Researcher: This site on nucleoside diphosphate kinase from Candidatus Pelagibacteraceae mixes nonpolar side chains with charged ones, many of them basic. A binder has to cover the greasy surface without stranding charges away from water, and the candidate is an 89-residue helical minibinder.

The target sequence: MSKVEQTLSIIKPDAVERNLVEQIKEIFVRNNLIIKNTKKIILSKDEAAEFYKVHQSKPFYDRLCSYLSSGPIVVMILEGKSAILENRRIMGATDPKNAEPNTIRKLYGLSIDKNSVHGSDSVDNAKKEINFFFKN

The starting binder: SEEEMRRFEEIFEKAAKSPIPDLDSIRRVSLSILQNEDREEAQKRYRELERRLERVLRRGGSEEQKKKREDLLSLVMMIMYASLMGEDL

Predicted structure:
């Protein structure tokens, strides 16, 4: 039997600065995801580096860290049936150029860097990312 | 193939020198190179492509040109990684 699942959601600086937070939250709710916790924060570059640690050997690592720490973000725990997969479907492809119609990234994404949202991509990463922001 | 890799390297160099890089051509050719049912082979092609482009970075030029090549490399590798791994960034 499917059980209630949690995933981490981040509304990135590009969407926060364009005042899209409430519109994006509405999309989650309309797709049967419950917003359990939410907070607005600014990460230091070192904190972004820890969040993205799995990518530290990649040539785009500094790019990711600099962007995530470049302004206010809104972090949330989303809860629902198959929440990880459902959130990823709702977000659309990481590159907005390839995002399907009616996804967050198709509606609001500006570029692969400024793609509006982040969502956990596996159960293990969801646990780590939630603990990073909410449990410590 | 070697021909695809060499063609991509040439497109990358041209884009790095252009004031308006043709990202659509870069995206299209990179996806063609990485298209493979075997994930290990696709990852091998990704690493080989990265190695080739890093060589292009070290070719001379002004500080501005070097920075532009570095920025383009990070962007291209990010696009390819997102397509290859299906991971969210």
């Amino acid at each position: 039997m499917s059980k209630v699942e949690q995933t981490l959601s981040i509304i990135k600086p590009d969407a926060v600065e364009r005042n899209l937070v409430e519109q994006i939250k509405e999309i989650f709710v309309r797709n049967n995801l419950i917003i359990k916790n939410t907070k607005k924060i600014i990460l230091s570059k070192d904190e972004a580096a820890e969040f993205y640690k799995v990518h530290q050997s990649k040539p785009f690592y500094d790019r990711l860290c600099s962007y995530l720490s470049s302004g206010p973000i809104v972090v949330m725990i989303l809860e629902g049936k198959s929440a990880i997969l459902e959130n990823r479907r709702i977000m659309g492809a990481t590159d907005p150029k390839n995002a399907e119609p009616n996804t967050i990234r198709k509606l609001y994404g500006l570029s692969i860097d400024k793609n509006s949202v982040h969502g956990s991509d596996s159960v293990d990463n969801a646990k780590k990312e939630i603990n990073f922001f909410f449990k410590n | 193939s070697e021909e695809e890799m060499r063609r991509f390297e040439e497109i990358f160099e041209k884009a790095a020198k252009s004031p308006i890089p043709d990202l659509d051509s870069i995206r299209r050719v990179s996806l063609s190179i990485l298209q493979n049912e075997d994930r290990e082979e696709a990852q091998k092609r990704y690493r080989e492509l990265e190695r080739r482009l890093e060589r292009v970075l070290r070719r001379g030029g002004s500080e501005e040109q070097k920075k532009k090549r570095e920025d383009l490399l990070s962007l291209v590798m990010m696009i390819m990684y997102a397509s290859l791994m299906g991971e969210d960034l």

How do they fit together?

Modeller: All structures and outcomes here come from computation, not from measurement. The binder's fourth helix lies across target P59, F60, R63 and I112. Its second helix meets target D95 and K97, and its C-terminal tail reaches toward target K12, R105 and H118. Each variant is compared with the working design, meaning the best so far.

Researcher: What happens with E to V at position 50, S to M at 74 and Y to E at 81?

Modeller: That variant comes out behind in the prediction. On the third helix, V50 loses contact with target P59. On the fourth, M74 lies against target P59 and F60 but lacks serine's hydrogen bond to R63, while E81 gains a salt bridge to target K58 and leaves H55. No single swap can be blamed.

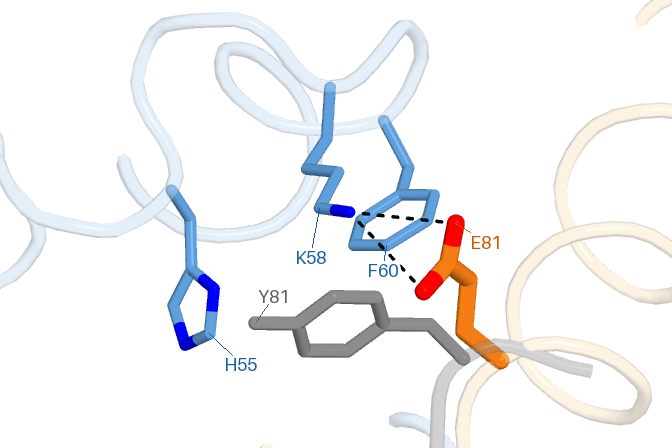
Y to E at position 81, with the old side chain in gray, the new one in orange and target H55, K58 and F60 in blue. The close-ups each come from a single predicted structure, whose polar contacts are dashed; the discussion ignores those that don't recur across predictions.

Researcher: And E to F at position 50, Y to R at 81 and E to L at 87?

Modeller: These are predicted to impair binding severely, and no reliable bound arrangement emerges. Arginine would bring positive charge near target K58, where tyrosine packs, but repulsion is only one possible cause.

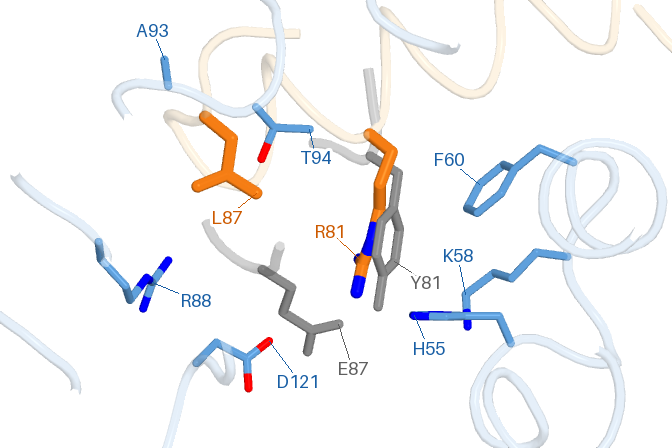
Y to R at position 81 and E to L at 87, overlaid on the earlier pose near target K58, F60, T94 and D121.

Researcher: What about D to E at position 24, L to G at 75 and D to T at 88?

Modeller: The variant falls far behind in the prediction, with its placement uncertain. In the working design, D24 pairs with target K97, and D88 pairs with target R105 while hydrogen bonding to H118 and G119. Threonine removes that tail charge, and glycine may loosen the fourth helix, although L75 itself only grazes the target.

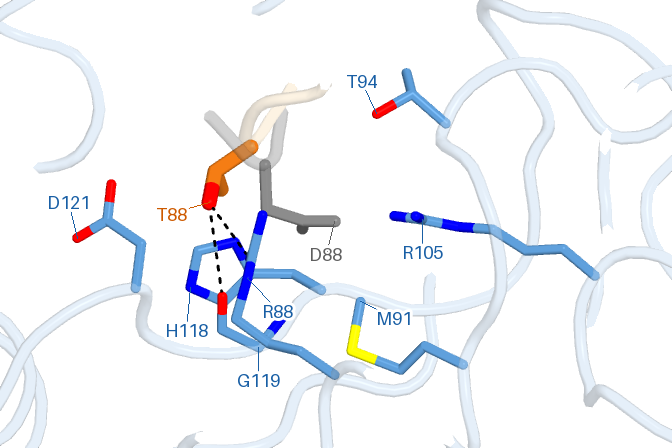
D to T at position 88, with target R88, R105, H118 and G119.

Researcher: How does Y to D at position 81 fare alone?

Modeller: Predicted binding is about unchanged, so the starting design stays. Tyrosine rests against target H55, K58 and F60. Aspartate loses H55, still touches F60 and forms a salt bridge with K58, which may offset the smaller surface in this setting.

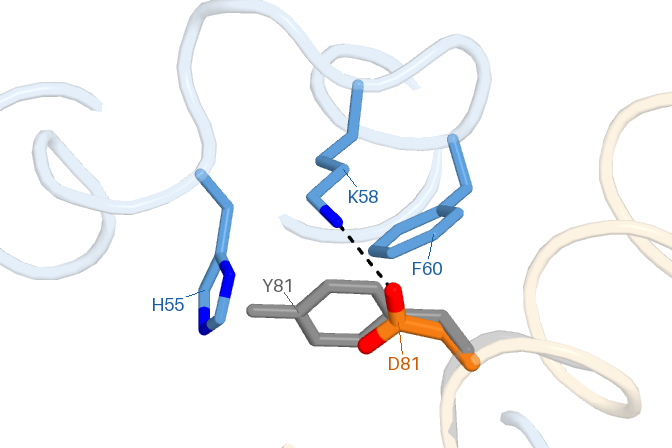
Y to D at position 81, beside target H55, K58 and F60.

Researcher: Take E to M at position 37 and E to R at 54.

Modeller: The pair is predicted to improve binding, and both swaps enter the working design. Loop position 37 makes no lasting target contact before or after, and R54, on the third helix, merely brushes target P59. The contacts don't explain the gain.

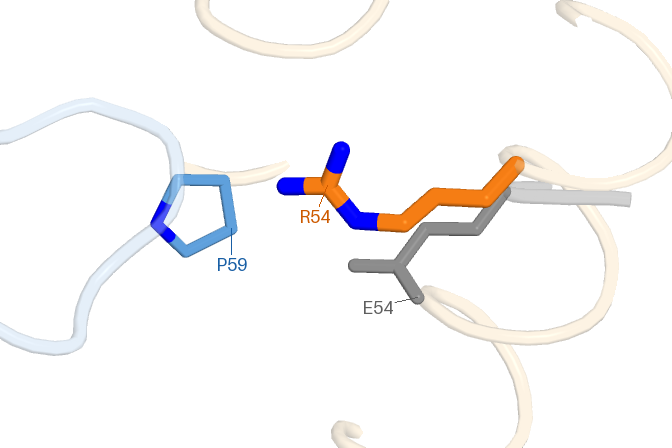
E to R at position 54, near target P59.

Researcher: What follows from D to E at position 71, M to P at 77 and M to R at 78?

Modeller: Binding is predicted to be greatly impaired, with no dependable complex to inspect. All lie in the fourth helix, where D71 engages target R63, M77 covers target P59, and M78 nestles among target F60, L64 and I112. Proline tends to break helices and arginine is costly to bury, so either could contribute.

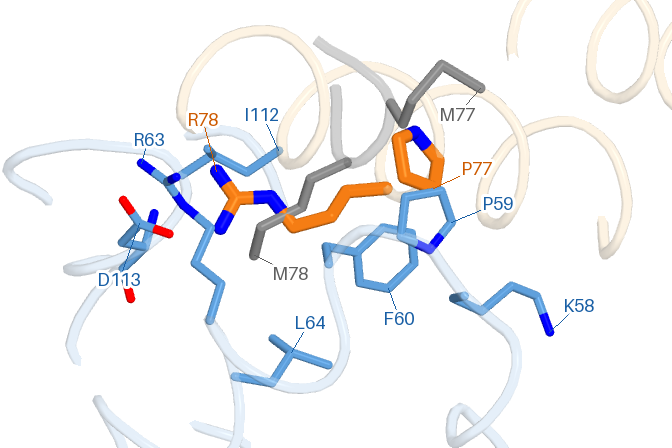
M to R at position 78 and M to P at 77, superimposed on the earlier pose by target P59, F60, L64 and I112.

Researcher: Suppose it is M to D at position 77, M to K at 78 and Y to T at 81.

Modeller: That also comes out far behind in the prediction and cannot be placed with confidence. Charges replace the methionines facing target P59, F60 and I112, and the ring beside target H55 disappears. Plausibly, too little nonpolar surface remains on this helix face.

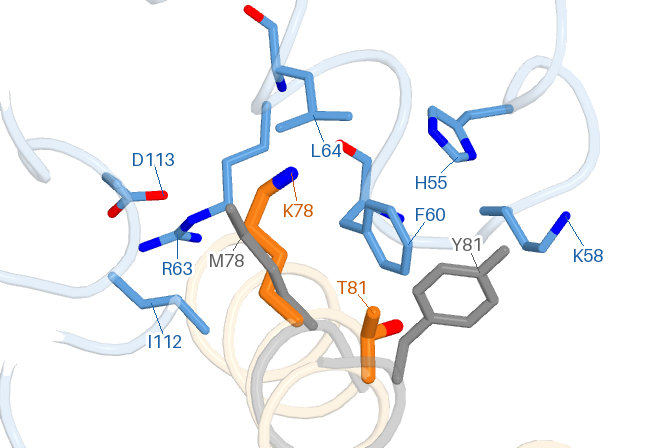
M to K at position 78 and Y to T at 81, laid over the earlier pose with target H55, K58, F60 and I112.

Researcher: And S to I at position 74, Y to Q at 81 and L to T at 89?

Modeller: Together they are predicted to impair binding. I74 adds packing but gives up the hydrogen bond to target R63, and Q81 hydrogen bonds to target K58 but leaves H55. At the binder's tip, T89 keeps the backbone bonds to target K12 and Y52, yet of leucine's packing partners, H55, F60, L64 and T94, it retains only L64. That reduced coverage may be part of the cost.

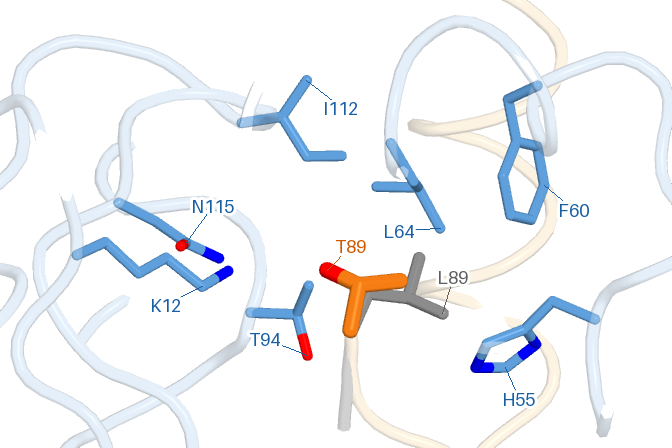
L to T at position 89, among target K12, H55, F60, L64 and T94.

Researcher: What does M to Y at position 85 do?

Modeller: It comes out ahead in the prediction and is carried forward. Neither residue at this loop position holds a steady contact with the target. Elsewhere, binder R27 gains a hydrogen bond to target N98, and binder E87 no longer sits close to the like charge of target D121, so the benefit may be indirect.

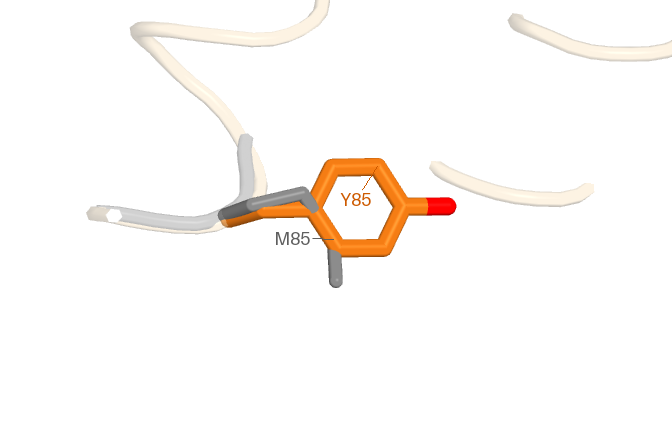
M to Y at position 85, with no target residue near enough to draw.

Researcher: How about D to E at position 71 by itself?

Modeller: The prediction is essentially level, and D71 stays. Either residue makes a backbone hydrogen bond with target R63, so the extra side-chain length seems to matter little. This suggests the earlier loss involving this swap owes more to positions 77 and 78.

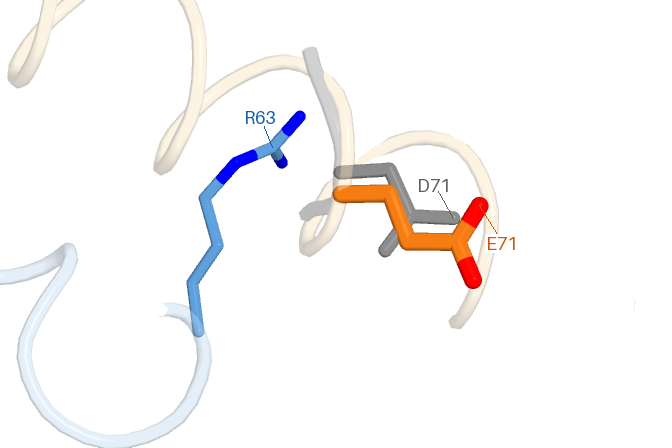
D to E at position 71, next to target R63.

Researcher: And L to F at position 89?

Modeller: Phenylalanine is predicted to impair binding. It keeps leucine's packing partners and backbone bonds, but binder Y81 loses target H55, and binder D88 loses its backbone bond to target D121. The larger, flatter ring may fit only by disturbing its neighbours.

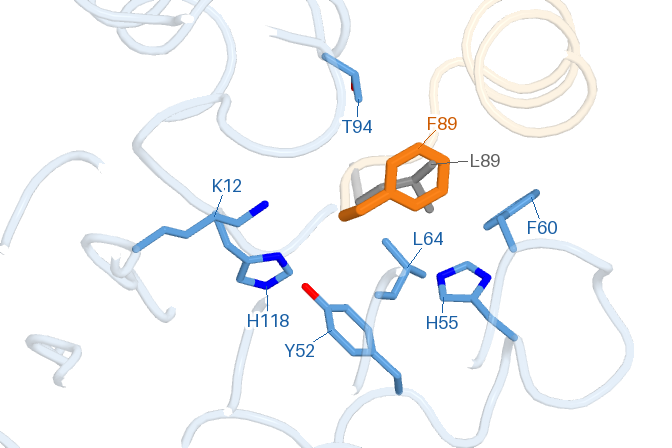
L to F at position 89, surrounded by target Y52, H55, F60, L64 and T94.

Researcher: What if D to N at position 22 and Y to D at 81 accompany L to F at 89?

Modeller: The prediction puts that far behind. Loop position 22 has no stable target contact either way, F89 keeps leucine's partners, and D81 trades target H55 for a salt bridge with K58. Binder M78 also loses target L64, and binder R27 loses target N98. The drop exceeds that for F89 alone, suggesting the added swaps contribute.

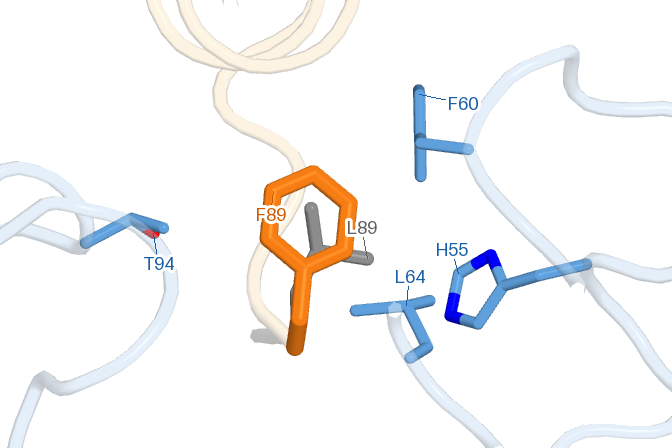
L to F at position 89, with target H55, F60, L64 and T94.

Researcher: What does Y to D at position 81 do alone in the present working design?

Modeller: Now it is predicted to impair binding sharply, though it is neutral in the starting design. The local exchange is the same: aspartate pairs with target K58, keeps F60 and loses H55. Here binder R27 also loses its bond to target N98, which the starting design lacks anyway. That might account for some of the difference, and it cautions against assuming a swap stays harmless once other positions change.

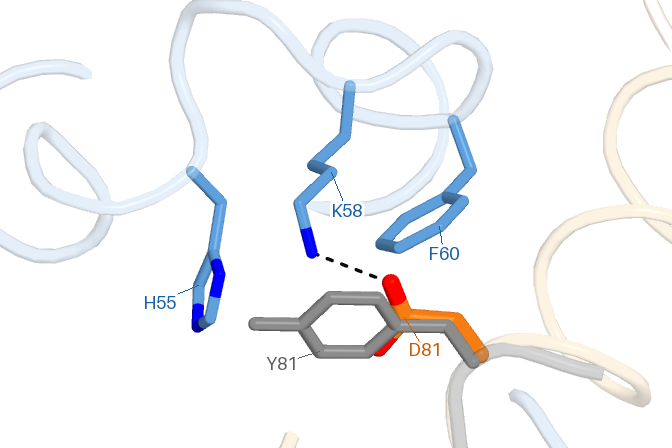
Y to D at position 81, facing target H55, K58 and F60.

Researcher: And Q to R at position 35 together with Y to D at 81?

Modeller: Again the variant lands far behind in the prediction. Loop position 35 makes no persistent target contact before or after. Binder D81 and E87 both pair with target K58, but the contacts with target H55 and N98 are lost. Extra charge pairing apparently cannot replace tyrosine here.

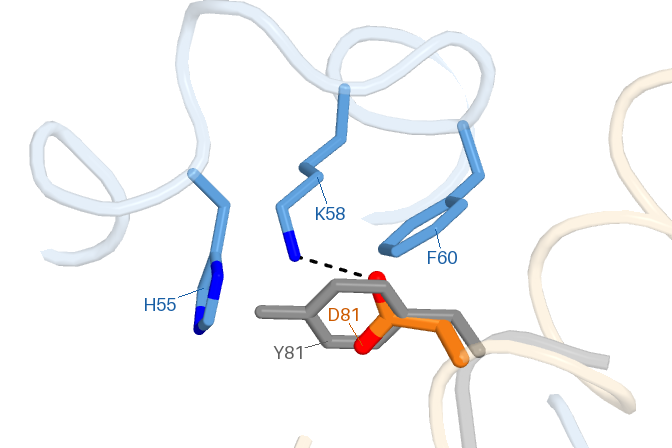
Y to D at position 81, shown against target H55, K58 and F60.

Researcher: Consider D to N at position 24, R to E at 27 and M to Q at 78.

Modeller: This set is predicted to impair binding heavily. On the second helix, N24 reduces a salt bridge with target K97 to a hydrogen bond. E27 pairs with K97 instead, but puts negative charge beside target D95, arginine's former partner. Q78 hydrogen bonds to target D113 and loses L64. Both charge repulsion and an amide among nonpolar residues are plausible costs.

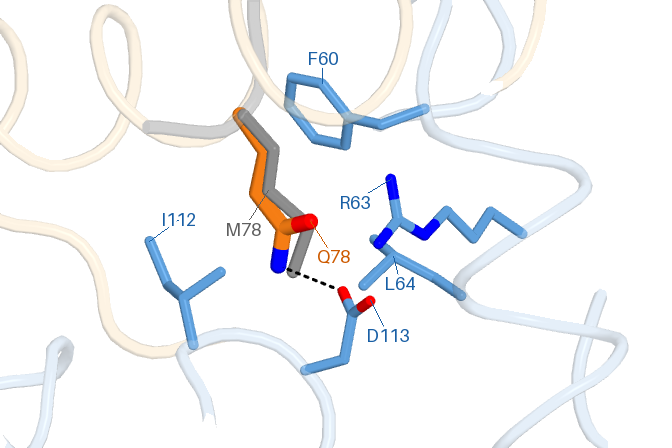
M to Q at position 78, among target F60, L64, I112 and D113.

Researcher: What about E to K at position 50, E to D at 87 and D to E at 88?

Modeller: This variant comes out ahead in the prediction and becomes the working design. K50 still rests on target P59. E88 gives up aspartate's hydrogen bonds to target H118 and G119 and lies against them instead, keeping the R105 salt bridge and adding one to R88, plus a backbone bond to H55. The longer acid may span the arginines better, although D87 sits near the like charge of target D121 and binder Y81 loses target H55. The gain belongs to the swaps as a group.

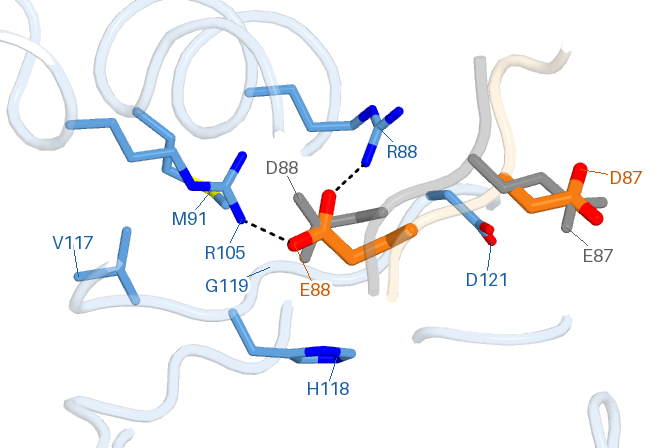
D to E at position 88 and E to D at 87, with target R88, R105, H118 and D121.

Researcher: How does L to I at position 89 compare?

Modeller: Predicted binding hardly moves, so leucine stays. Isoleucine keeps target H55, F60 and L64 and picks up T94, holding the backbone bond to Y52 while losing the one to K12. An aliphatic side chain of the same size seems to serve about equally.

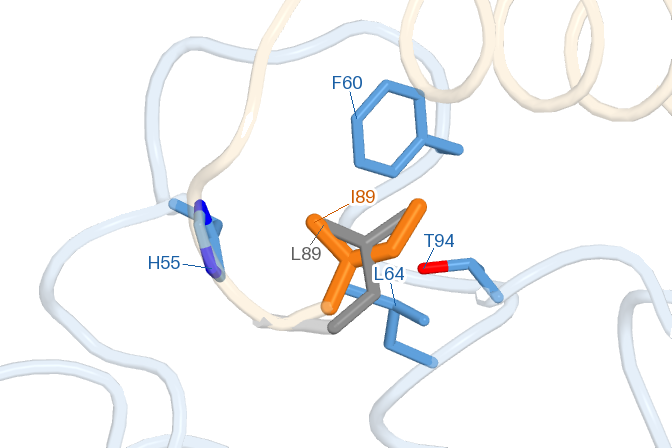
L to I at position 89, beside target H55, F60, L64 and T94.

Researcher: And I to S at position 79?

Modeller: That single swap is predicted to impair binding greatly. On the fourth helix, I79 packs against target I112, which serine scarcely reaches. Binder R27 also loses target N98 and sits near the like charge of target K97. Removing this nonpolar support may shift how the binder sits more widely.

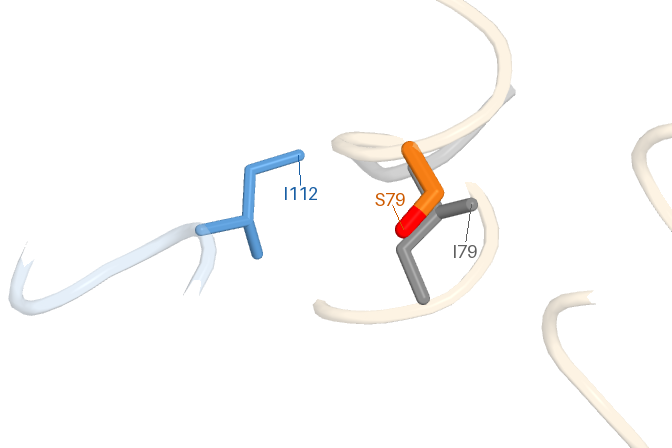
I to S at position 79, next to target I112.

Researcher: Which design is best overall?

Modeller: It carries E to M at position 37, E to K at 50, E to R at 54, M to Y at 85, E to D at 87 and D to E at 88. It comes out far ahead of the start in the prediction, with a confidently modelled interface.

Its sequence: SEEEMRRFEEIFEKAAKSPIPDLDSIRRVSLSILQNMDREEAQKRYRELKRRLRRVLRRGGSEEQKKKREDLLSLVMMIMYASLYGDEL

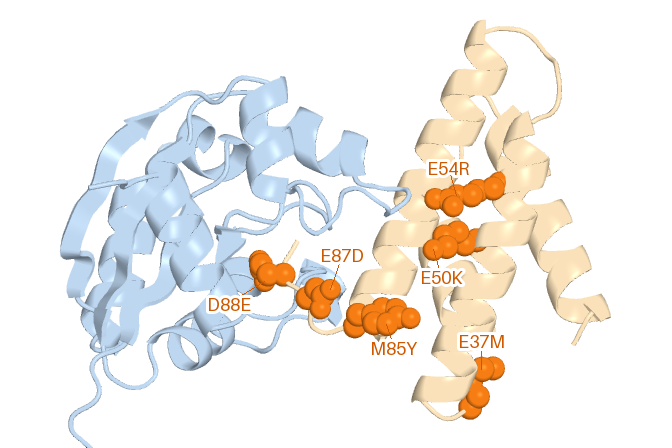
The whole final complex, with the target in pale blue, the binder in pale orange and the side chains that differ from the start as orange spheres.

Researcher: So what does this target want from a binder?

Modeller: The predictions favor a nonpolar face on the fourth helix, with M77, M78 and I79 covering target P59, F60, L64 and I112, and tyrosine at 81 against target K58 and F60. Single swaps support I79 and, in the improved background, Y81, while the evidence for the methionines comes from combinations.

In the tail, they favor an acid at 88 near target R88 and R105, glutamate in the best combination, and leucine or isoleucine at 89. The best design also keeps D24 and R27 opposite target K97 and D95, and S74 hydrogen bonded to target R63. Y85 and the pairing of M37 with R54 help in the predictions without any firm contact of their own.

They argue against serine at 79, aspartate at 81 and phenylalanine at 89. Less certainly, they also disfavor charges at 77 or 78, proline or glycine within the fourth helix, and an acid at 27 facing target D95.